Recognition of a Legionella Sel1 repeat protein by an antibody Fv

The target, a Sel1 repeat family protein from Legionella, presented a chemically mixed site. Its helices and connecting loops set aliphatic and aromatic side chains among hydroxyls, amides and charges of both signs. A binder had to cover the nonpolar surface while accommodating the polar groups beside it.

Target sequence: MSIKIHQKELKFANDKVIMNYPKGKEYTYKDSCSLDFILYAEELFYGERYQESFKYLSIFYQSSNGSGIPQFELGYMYSTGKGVPQNYKLAIDWYMKSCSSSNNASAQYNLGIMYMKGHGVLQNNTIAHALFNLASANGVEDAAKLRDAIANKMTREQIEKAQTLASNWLKKWPIDLSN

Starting Fv: VH: QVQLVQSGAEVKKPGSSVKVSCKASGGSLRNSLVSWVRQAPGQGLEWMGWILVSYGKANYAQKFQGRVIITADESSNTAYMELNSLKSEDTAVYYCAKGSYIYGGEPLRNSRSALGIWGQGTMVTVSS VL: DIVLTQTPLSLPVSLGDQASISCRSSQSLLSSDGNTNLHWYLQKPGQSPKLLIYKVSNRASGVPDRFSGSGSGTDFTLKISRVEAEDLGVYFCSQRGPKFRTTFGAGTKLELK

In silico complex, binder last:
């Protein structure tokens, strides 16, 4: 239950978190305790308190030890409009940051959905297939089902290109998918 | 597909420790929350704790706090559970498990709620 | 911690019967956006648990449509419309709450009469 943490007043000032109990102490994404705020933000996110989670994630996402999880969660909130106004362009940017930091499989999958549907990007089955293939290799087992479903709408040449993209991305991310 | 393969069965004496490994294949544990669950003979399932692998942070059920240590090694793609000061009531099958990504064509929120991927289990027998 | 109470603990059946298993939580599992992280697992003899139903009513991949889940708040039900031999085993309900802490019901053994 996150109520116990909330009983301490947390204030935000100029990209800092000020904890007034037991005493006023400023925190930034560089502080040694910043990971505790990320874990608290993930508790808030899991508990679907998205606006509150966003406050911590937007400040502390760099303190995730390259996990890409906060960036994925920010992407999710922007893509769905939970806690923030929906914004597909920002969602893509955050998912791309998540992919860049850690080969985050959930971000690869969700970015694949955005390319499959043309949300915030020009619809592109080749990129979607490659992202689903990569996400499957990185542990999103159901991504293979979407990969195979979308392959039914693709030429053999497109599938071969998508497979080459996924292989390259598995070796070396990041790449620029914006254009 | 992601698979979790655990170390083999162990027979231990009271007062000793056991460390069970859980190696993943077909996907990285880096972004996973790996949970440990045990089942004593003829009994139900009992959650012991989890580790968020990328953060190196574990959380334990109160019953096991102070006796259990959950760790992970990203380079070997392996999670570990160590249980200390073993007693006969610690005789159980020990499972590692992680969330699965649930198909629906909708954006994933996270995979940490439902445990869709389970290791085969490791029998630990504590007897004199 | 949230307590899950399953009834019955043992459910003898004949093949082809309908079966119904109850799970009651000590507090509401409904989140503010309408989601409920109440899941069902089947453990067949000698096997690891296997996810059957997630979020009350959603069948996991490969689960036959004779399995259905329902409920809200504190009261949840798993139904099997026509029991088959492969359905025998122990059924557990489970919840995962804040800080990803997990509890399980005690289990319901589905067995032949």

All structures and changes in binding described here were predicted by computation, and none was observed experimentally. HC and LC denote the antibody's heavy and light chains, each numbered sequentially. Every variant was made from, and compared with, the parent sequence, meaning the best design up to that point.

1. When HC S54->N and HC Y55->H were introduced together, predicted binding was impaired. In CDR-H2, HC S54 had rested against target S67, whereas asparagine hydrogen-bonded to that residue's backbone and reached target I69. HC Y55 had packed on target I38 and S67, and histidine retained only I38. The smaller, more polar ring may have cost more than the new hydrogen bond returned, but neither substitution was tested alone. Both were discarded.

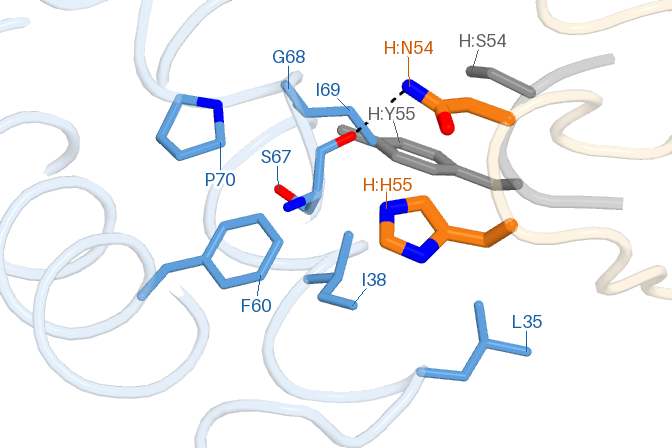
HC S54->N and Y55->H near target I38, S67 and I69, with old side chains in gray, new ones in orange and target residues in blue. Only one of the repeated predictions is pictured each time, with dashes for its possible hydrogen bonds; the text counts only contacts that most of the models share.

2. Variant HC E106->G showed a loss in computed affinity and was dropped. This CDR-H3 glutamate had only grazed target I113 and K117, and glycine made slight contact with target F72 instead. The pose shifted: HC Q1, V2 and Y103 left target E141, G139 and D142, respectively, while HC R30 gained a hydrogen bond to the backbone of target S102 and HC R109 met target Y46. Removing a charge and loosening the backbone may have unsettled the loop.

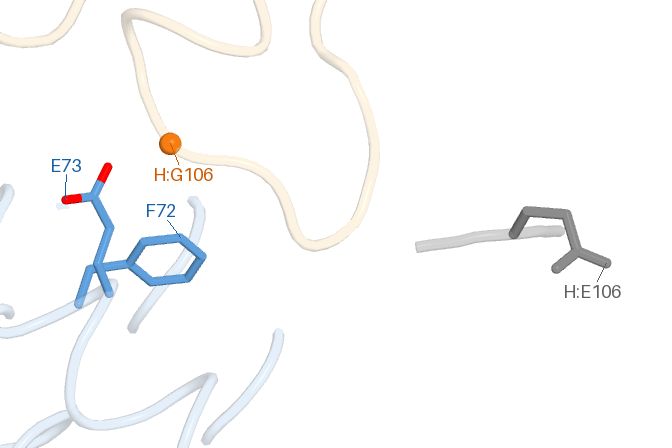
HC E106->G near target F72 and E73, with the old binder laid onto the new pose.

3. In silico, the affinity of the HC R30->S variant was on par with that of the parent sequence. The CDR-H1 arginine had hydrogen-bonded to the backbone of target G66 and packed on target S102, which serine merely brushed. Elsewhere, LC F100 gained contact with target E43. The arginine's interactions appeared dispensable, perhaps because water could replace them, but the substitution offered no advantage and was not kept.

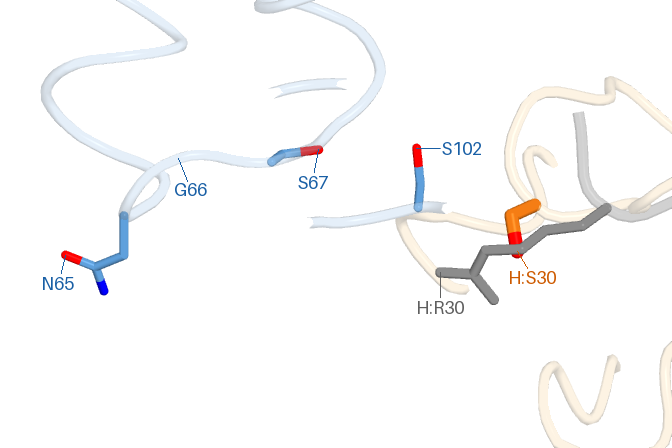
HC R30->S beside target G66, S67 and S102.

4. The LC D33->G variant, modelled with the target, appeared to be a stronger binder. The CDR-L1 aspartate had lain against target E48, bringing like charges together. Glycine made only faint contact with target G47, E48 and R49, while LC N35 now packed on target E48 and LC K55 formed a salt bridge with it. Removing the acid probably relieved repulsion and let the target glutamate pair with a complementary charge. This variant became the parent sequence.

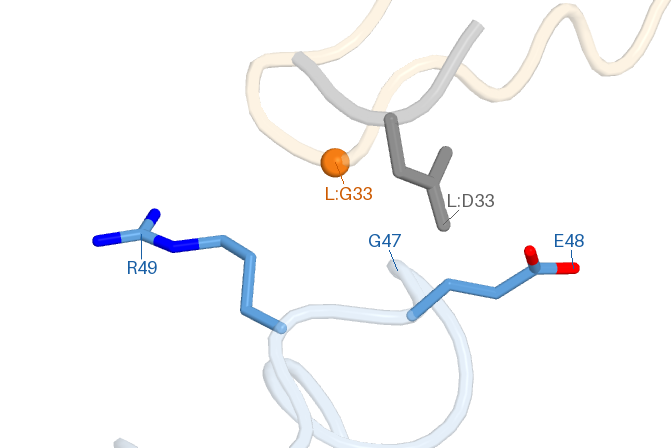
LC D33->G beside target G47, E48 and R49, with the old binder laid onto the new pose.

5. With HC P107->F, predicted binding improved. The CDR-H3 proline had packed on target Y76, T80 and N110. Phenylalanine kept these partners and extended to target S79, I113 and M114, suggesting that its broad ring covered nonpolar surface beyond the reach of proline. Nearby, HC E106 gained a hydrogen bond to target H119, and HC Y103 packed on target Y109 and hydrogen-bonded to target D142, although HC Y103 and L108 both left target V140. The substitution was carried forward.

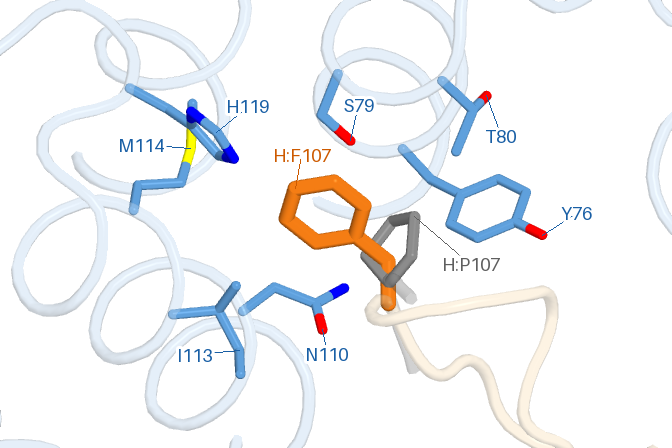
HC P107->F among target Y76, T80, N110, I113 and M114.

6. Variant HC E106->N lost predicted affinity and was set aside. In this parent sequence the glutamate packed on target I113 and K117, formed a salt bridge with K117 and hydrogen-bonded to target H119. The shorter, neutral asparagine only skimmed target Y109, I113 and K117. HC V2 also left target G139, and LC F100 left target E43. Together with the glycine result, this suggested that the position needed glutamate's reach, its charge, or both.

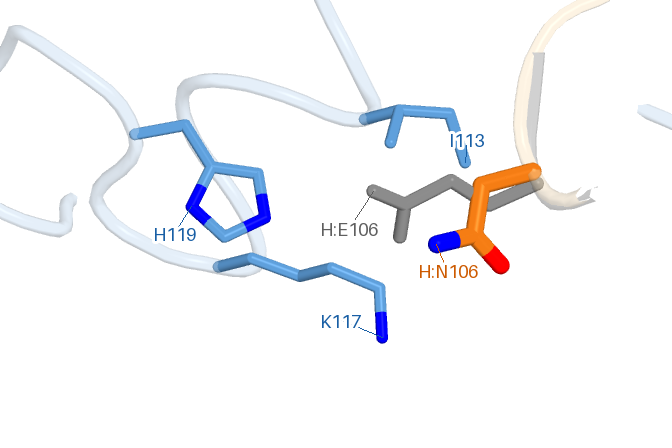
HC E106->N facing target I113, K117 and H119.

7. The computed affinity of the LC N35->T variant matched that of the parent sequence, which was retained. Threonine preserved this CDR-L1 residue's packing on target E48 but not its hydrogen bond to the backbone of target G47, and LC F100 lost contact with target E43. The hydrogen bond seemed to contribute little net energy, as is common where bonding to a partner merely replaces bonding to water.

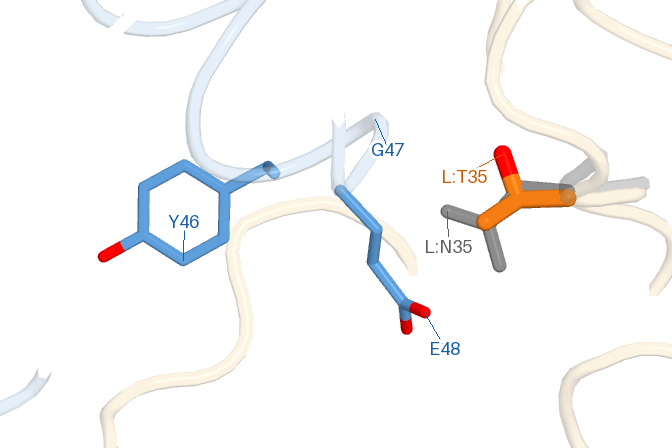
LC N35->T next to target G47 and E48.

8. Modelled in the complex, the variant with LC S32->D and LC K99->I seemed no different as a binder. At LC 32, a hydrogen bond to target R49 became a salt bridge. At LC 99, in CDR-L3, isoleucine gave up lysine's salt bridge with target D36 and its packing on target Y21 and L39, touching target A13 instead; the backbone hydrogen bond to target E43 survived. HC Y55 also traded target F60 and S67 for L35, L39 and E42, and HC W50 left target L39. The ion pair gained may have offset the one lost, or neither may have mattered much. The parent sequence stood.

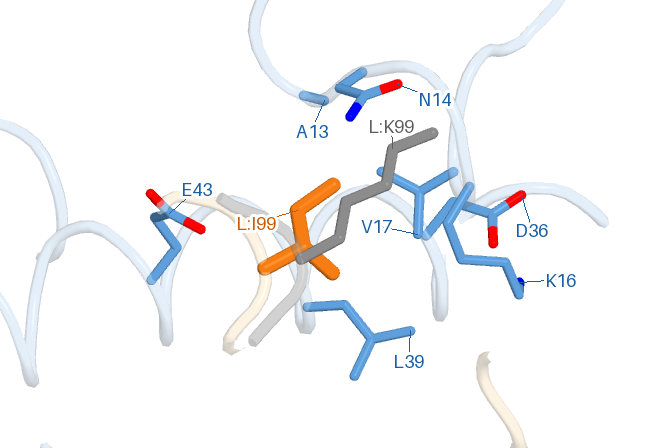
LC K99->I near target A13, D36, L39 and E43.

9. Introducing HC G27->N and LC P98->L left predicted binding about the same. The CDR-H1 glycine had lightly touched target N138 and G139, and asparagine packed on N138. In CDR-L3, leucine was as peripheral as proline had been, grazing only target E43. LC N35 gained packing on target G47. These small adjustments apparently buried too little surface to matter, and neither substitution was adopted.

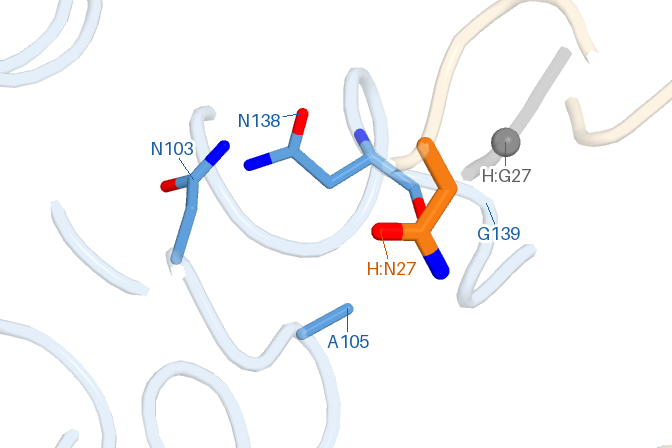
HC G27->N beside target N138 and G139.

10. The variant combining HC R30->S and LC G33->D showed a loss in modelled affinity and was rejected. Serine kept none of the arginine's contacts with target G66 and S102. HC Y55 lost its hydrogen bond to target S67, while HC S54 met target I69. Because HC R30->S alone had been neutral in an earlier parent sequence, the returning aspartate was the likelier cause, consistent with variant 4. Here, however, it packed on target R49, so the contacts did not confirm renewed repulsion from target E48.

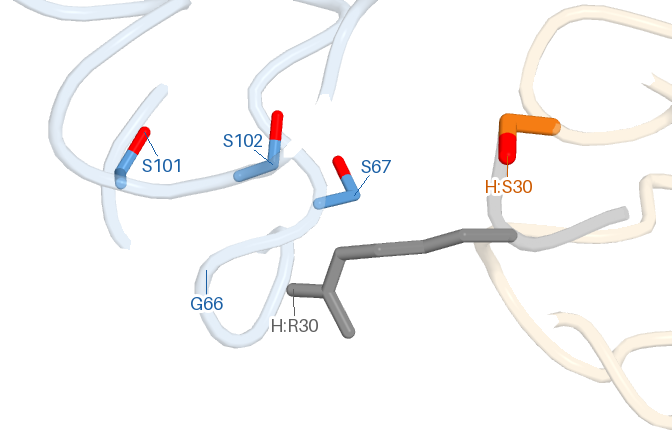
HC R30->S near target G66, S101 and S102.

11. With HC L52->S and LC S32->K, computed affinity stayed level with the parent sequence. The CDR-H2 leucine had only brushed target I38 and I69, and serine made no lasting contact. Lysine replaced the hydrogen bond from LC S32 to target R49 with packing that brought positive charges close. HC Y55 again traded target F60 and S67 for L35 and L39, displacing HC W50 from L39. With variant 8, this suggested that LC 32 tolerated either charge, perhaps through exposure to solvent, although both tests included a second substitution. The pair was not kept.

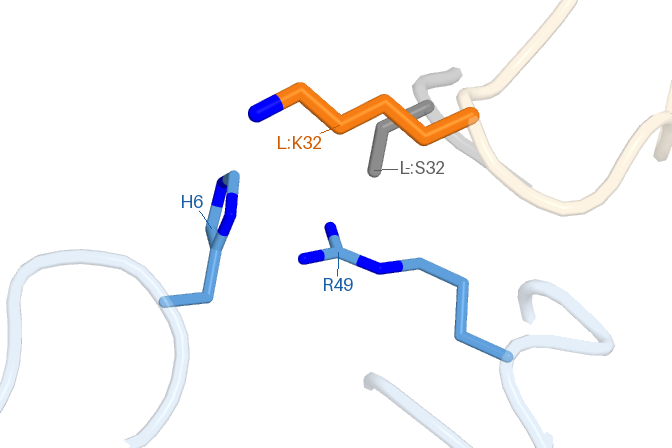
LC S32->K near target H6 and R49.

12. The HC L108->Y variant appeared to be a weaker binder in the model and was discarded. The CDR-H3 leucine had packed on target S106 and Y109, with its backbone hydrogen-bonded to target N110. Tyrosine preserved that bond and the Y109 contact but exchanged target S106 for V140. The long, rigid side chain probably fitted this space less well than a compact aliphatic one.

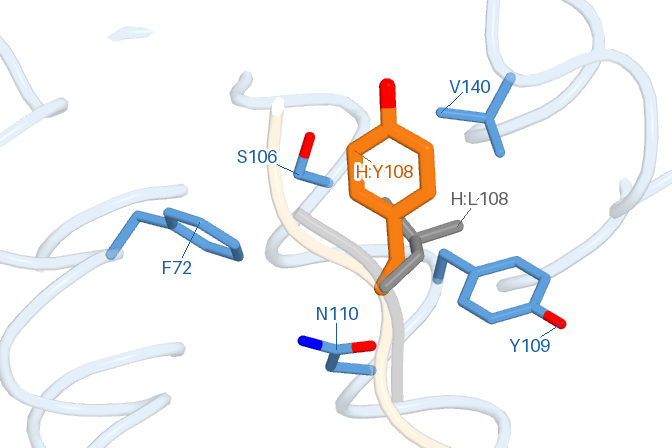
HC L108->Y among target S106, Y109, N110 and V140.

13. When HC Y101->V and HC L108->V were introduced, predicted binding improved. Both CDR-H3 valines kept their predecessors' contacts: HC 101 with target V140, and HC 108 with target S106, Y109 and N110. HC Y103 regained target V140 and hydrogen-bonded to the backbone of target D142, and HC R109 hydrogen-bonded to target Y50. Contacts of HC R30 with target G66 and HC Y55 with target S67 were lost. Smaller, beta-branched side chains may have let the loop settle more closely, but neither substitution could be credited separately. Both entered the parent sequence.

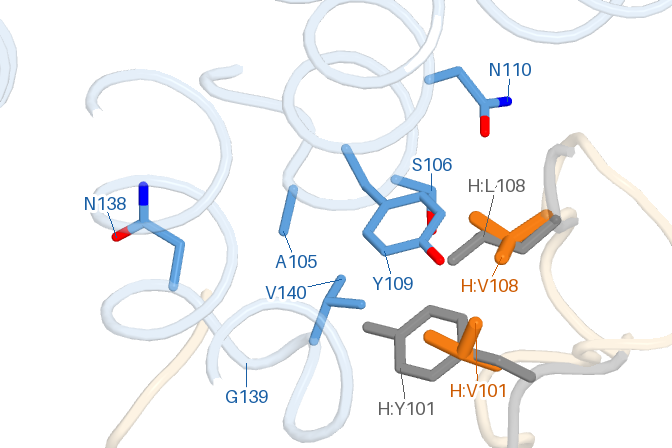
HC Y101->V and L108->V near target S106, Y109, N110 and V140.

14. Variant HC V108->R lost computed affinity and was not adopted. Arginine replaced valine's packing on target S106 with a hydrogen bond, reached target V140, and kept the Y109 contact and the backbone bond to target N110. HC G104 gained a backbone hydrogen bond to target Y76, and HC Y55 returned to target S67. However, HC Q1 left target E141, and hydrogen bonds from HC G26 to target G139 and HC N31 to target S102 disappeared. Like tyrosine, arginine was probably too long and polar for this position.

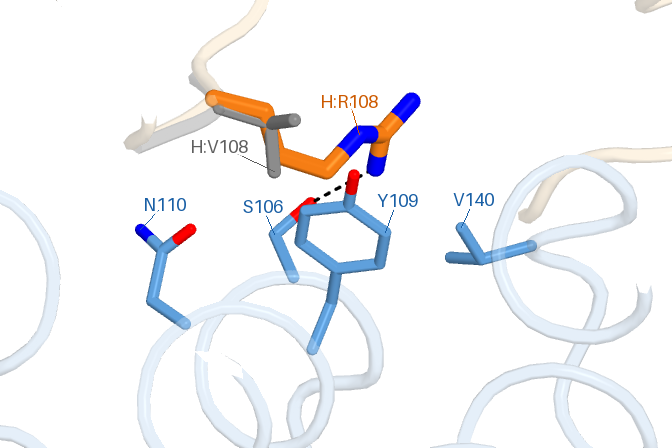
HC V108->R among target S106, Y109, N110 and V140.

The best design was variant 13, which carried LC D33->G together with HC Y101->V, P107->F and L108->V. Its predicted binding was far better than that of the starting Fv, and its interface was modelled with confidence.

Final Fv: VH: QVQLVQSGAEVKKPGSSVKVSCKASGGSLRNSLVSWVRQAPGQGLEWMGWILVSYGKANYAQKFQGRVIITADESSNTAYMELNSLKSEDTAVYYCAKGSVIYGGEFVRNSRSALGIWGQGTMVTVSS VL: DIVLTQTPLSLPVSLGDQASISCRSSQSLLSSGGNTNLHWYLQKPGQSPKLLIYKVSNRASGVPDRFSGSGSGTDFTLKISRVEAEDLGVYFCSQRGPKFRTTFGAGTKLELK

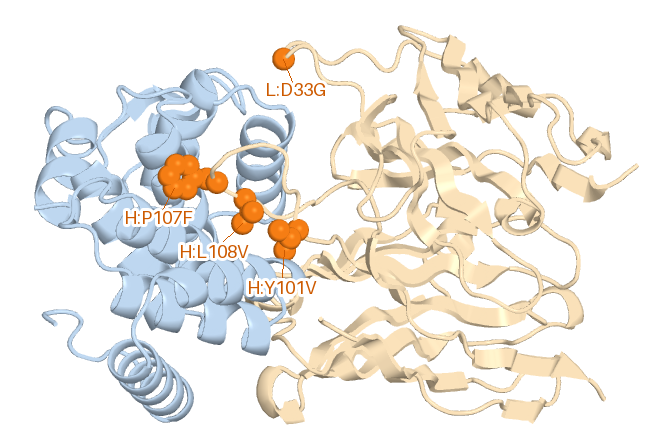
The final complex, with the target in pale blue, the binder in pale orange and side chains that differ from the start as orange spheres.

The predictions favored an interface centered on CDR-H3: a broad aromatic ring at HC 107 against target Y76, I113 and M114, glutamate at HC 106 facing target K117 and H119, and compact aliphatic residues at HC 101 and 108 against target V140 and Y109. In the final model, the target's acids were met by bases, with HC R109 and LC K55 at E48, HC R112 at E42 and LC K99 at D36, although only the last of these was substituted, and with no net effect in a paired variant. HC W50, HC Y55 and LC F100 supplied aromatic packing around target L35, I38 and L39, and glycine suited LC 33. HC 30, LC 32 and LC 35 seemed tolerant of change. The predictions disfavored aspartate at LC 33, short neutral residues at HC 106, long polar side chains at HC 108, and the asparagine and histidine pair at HC 54 and 55.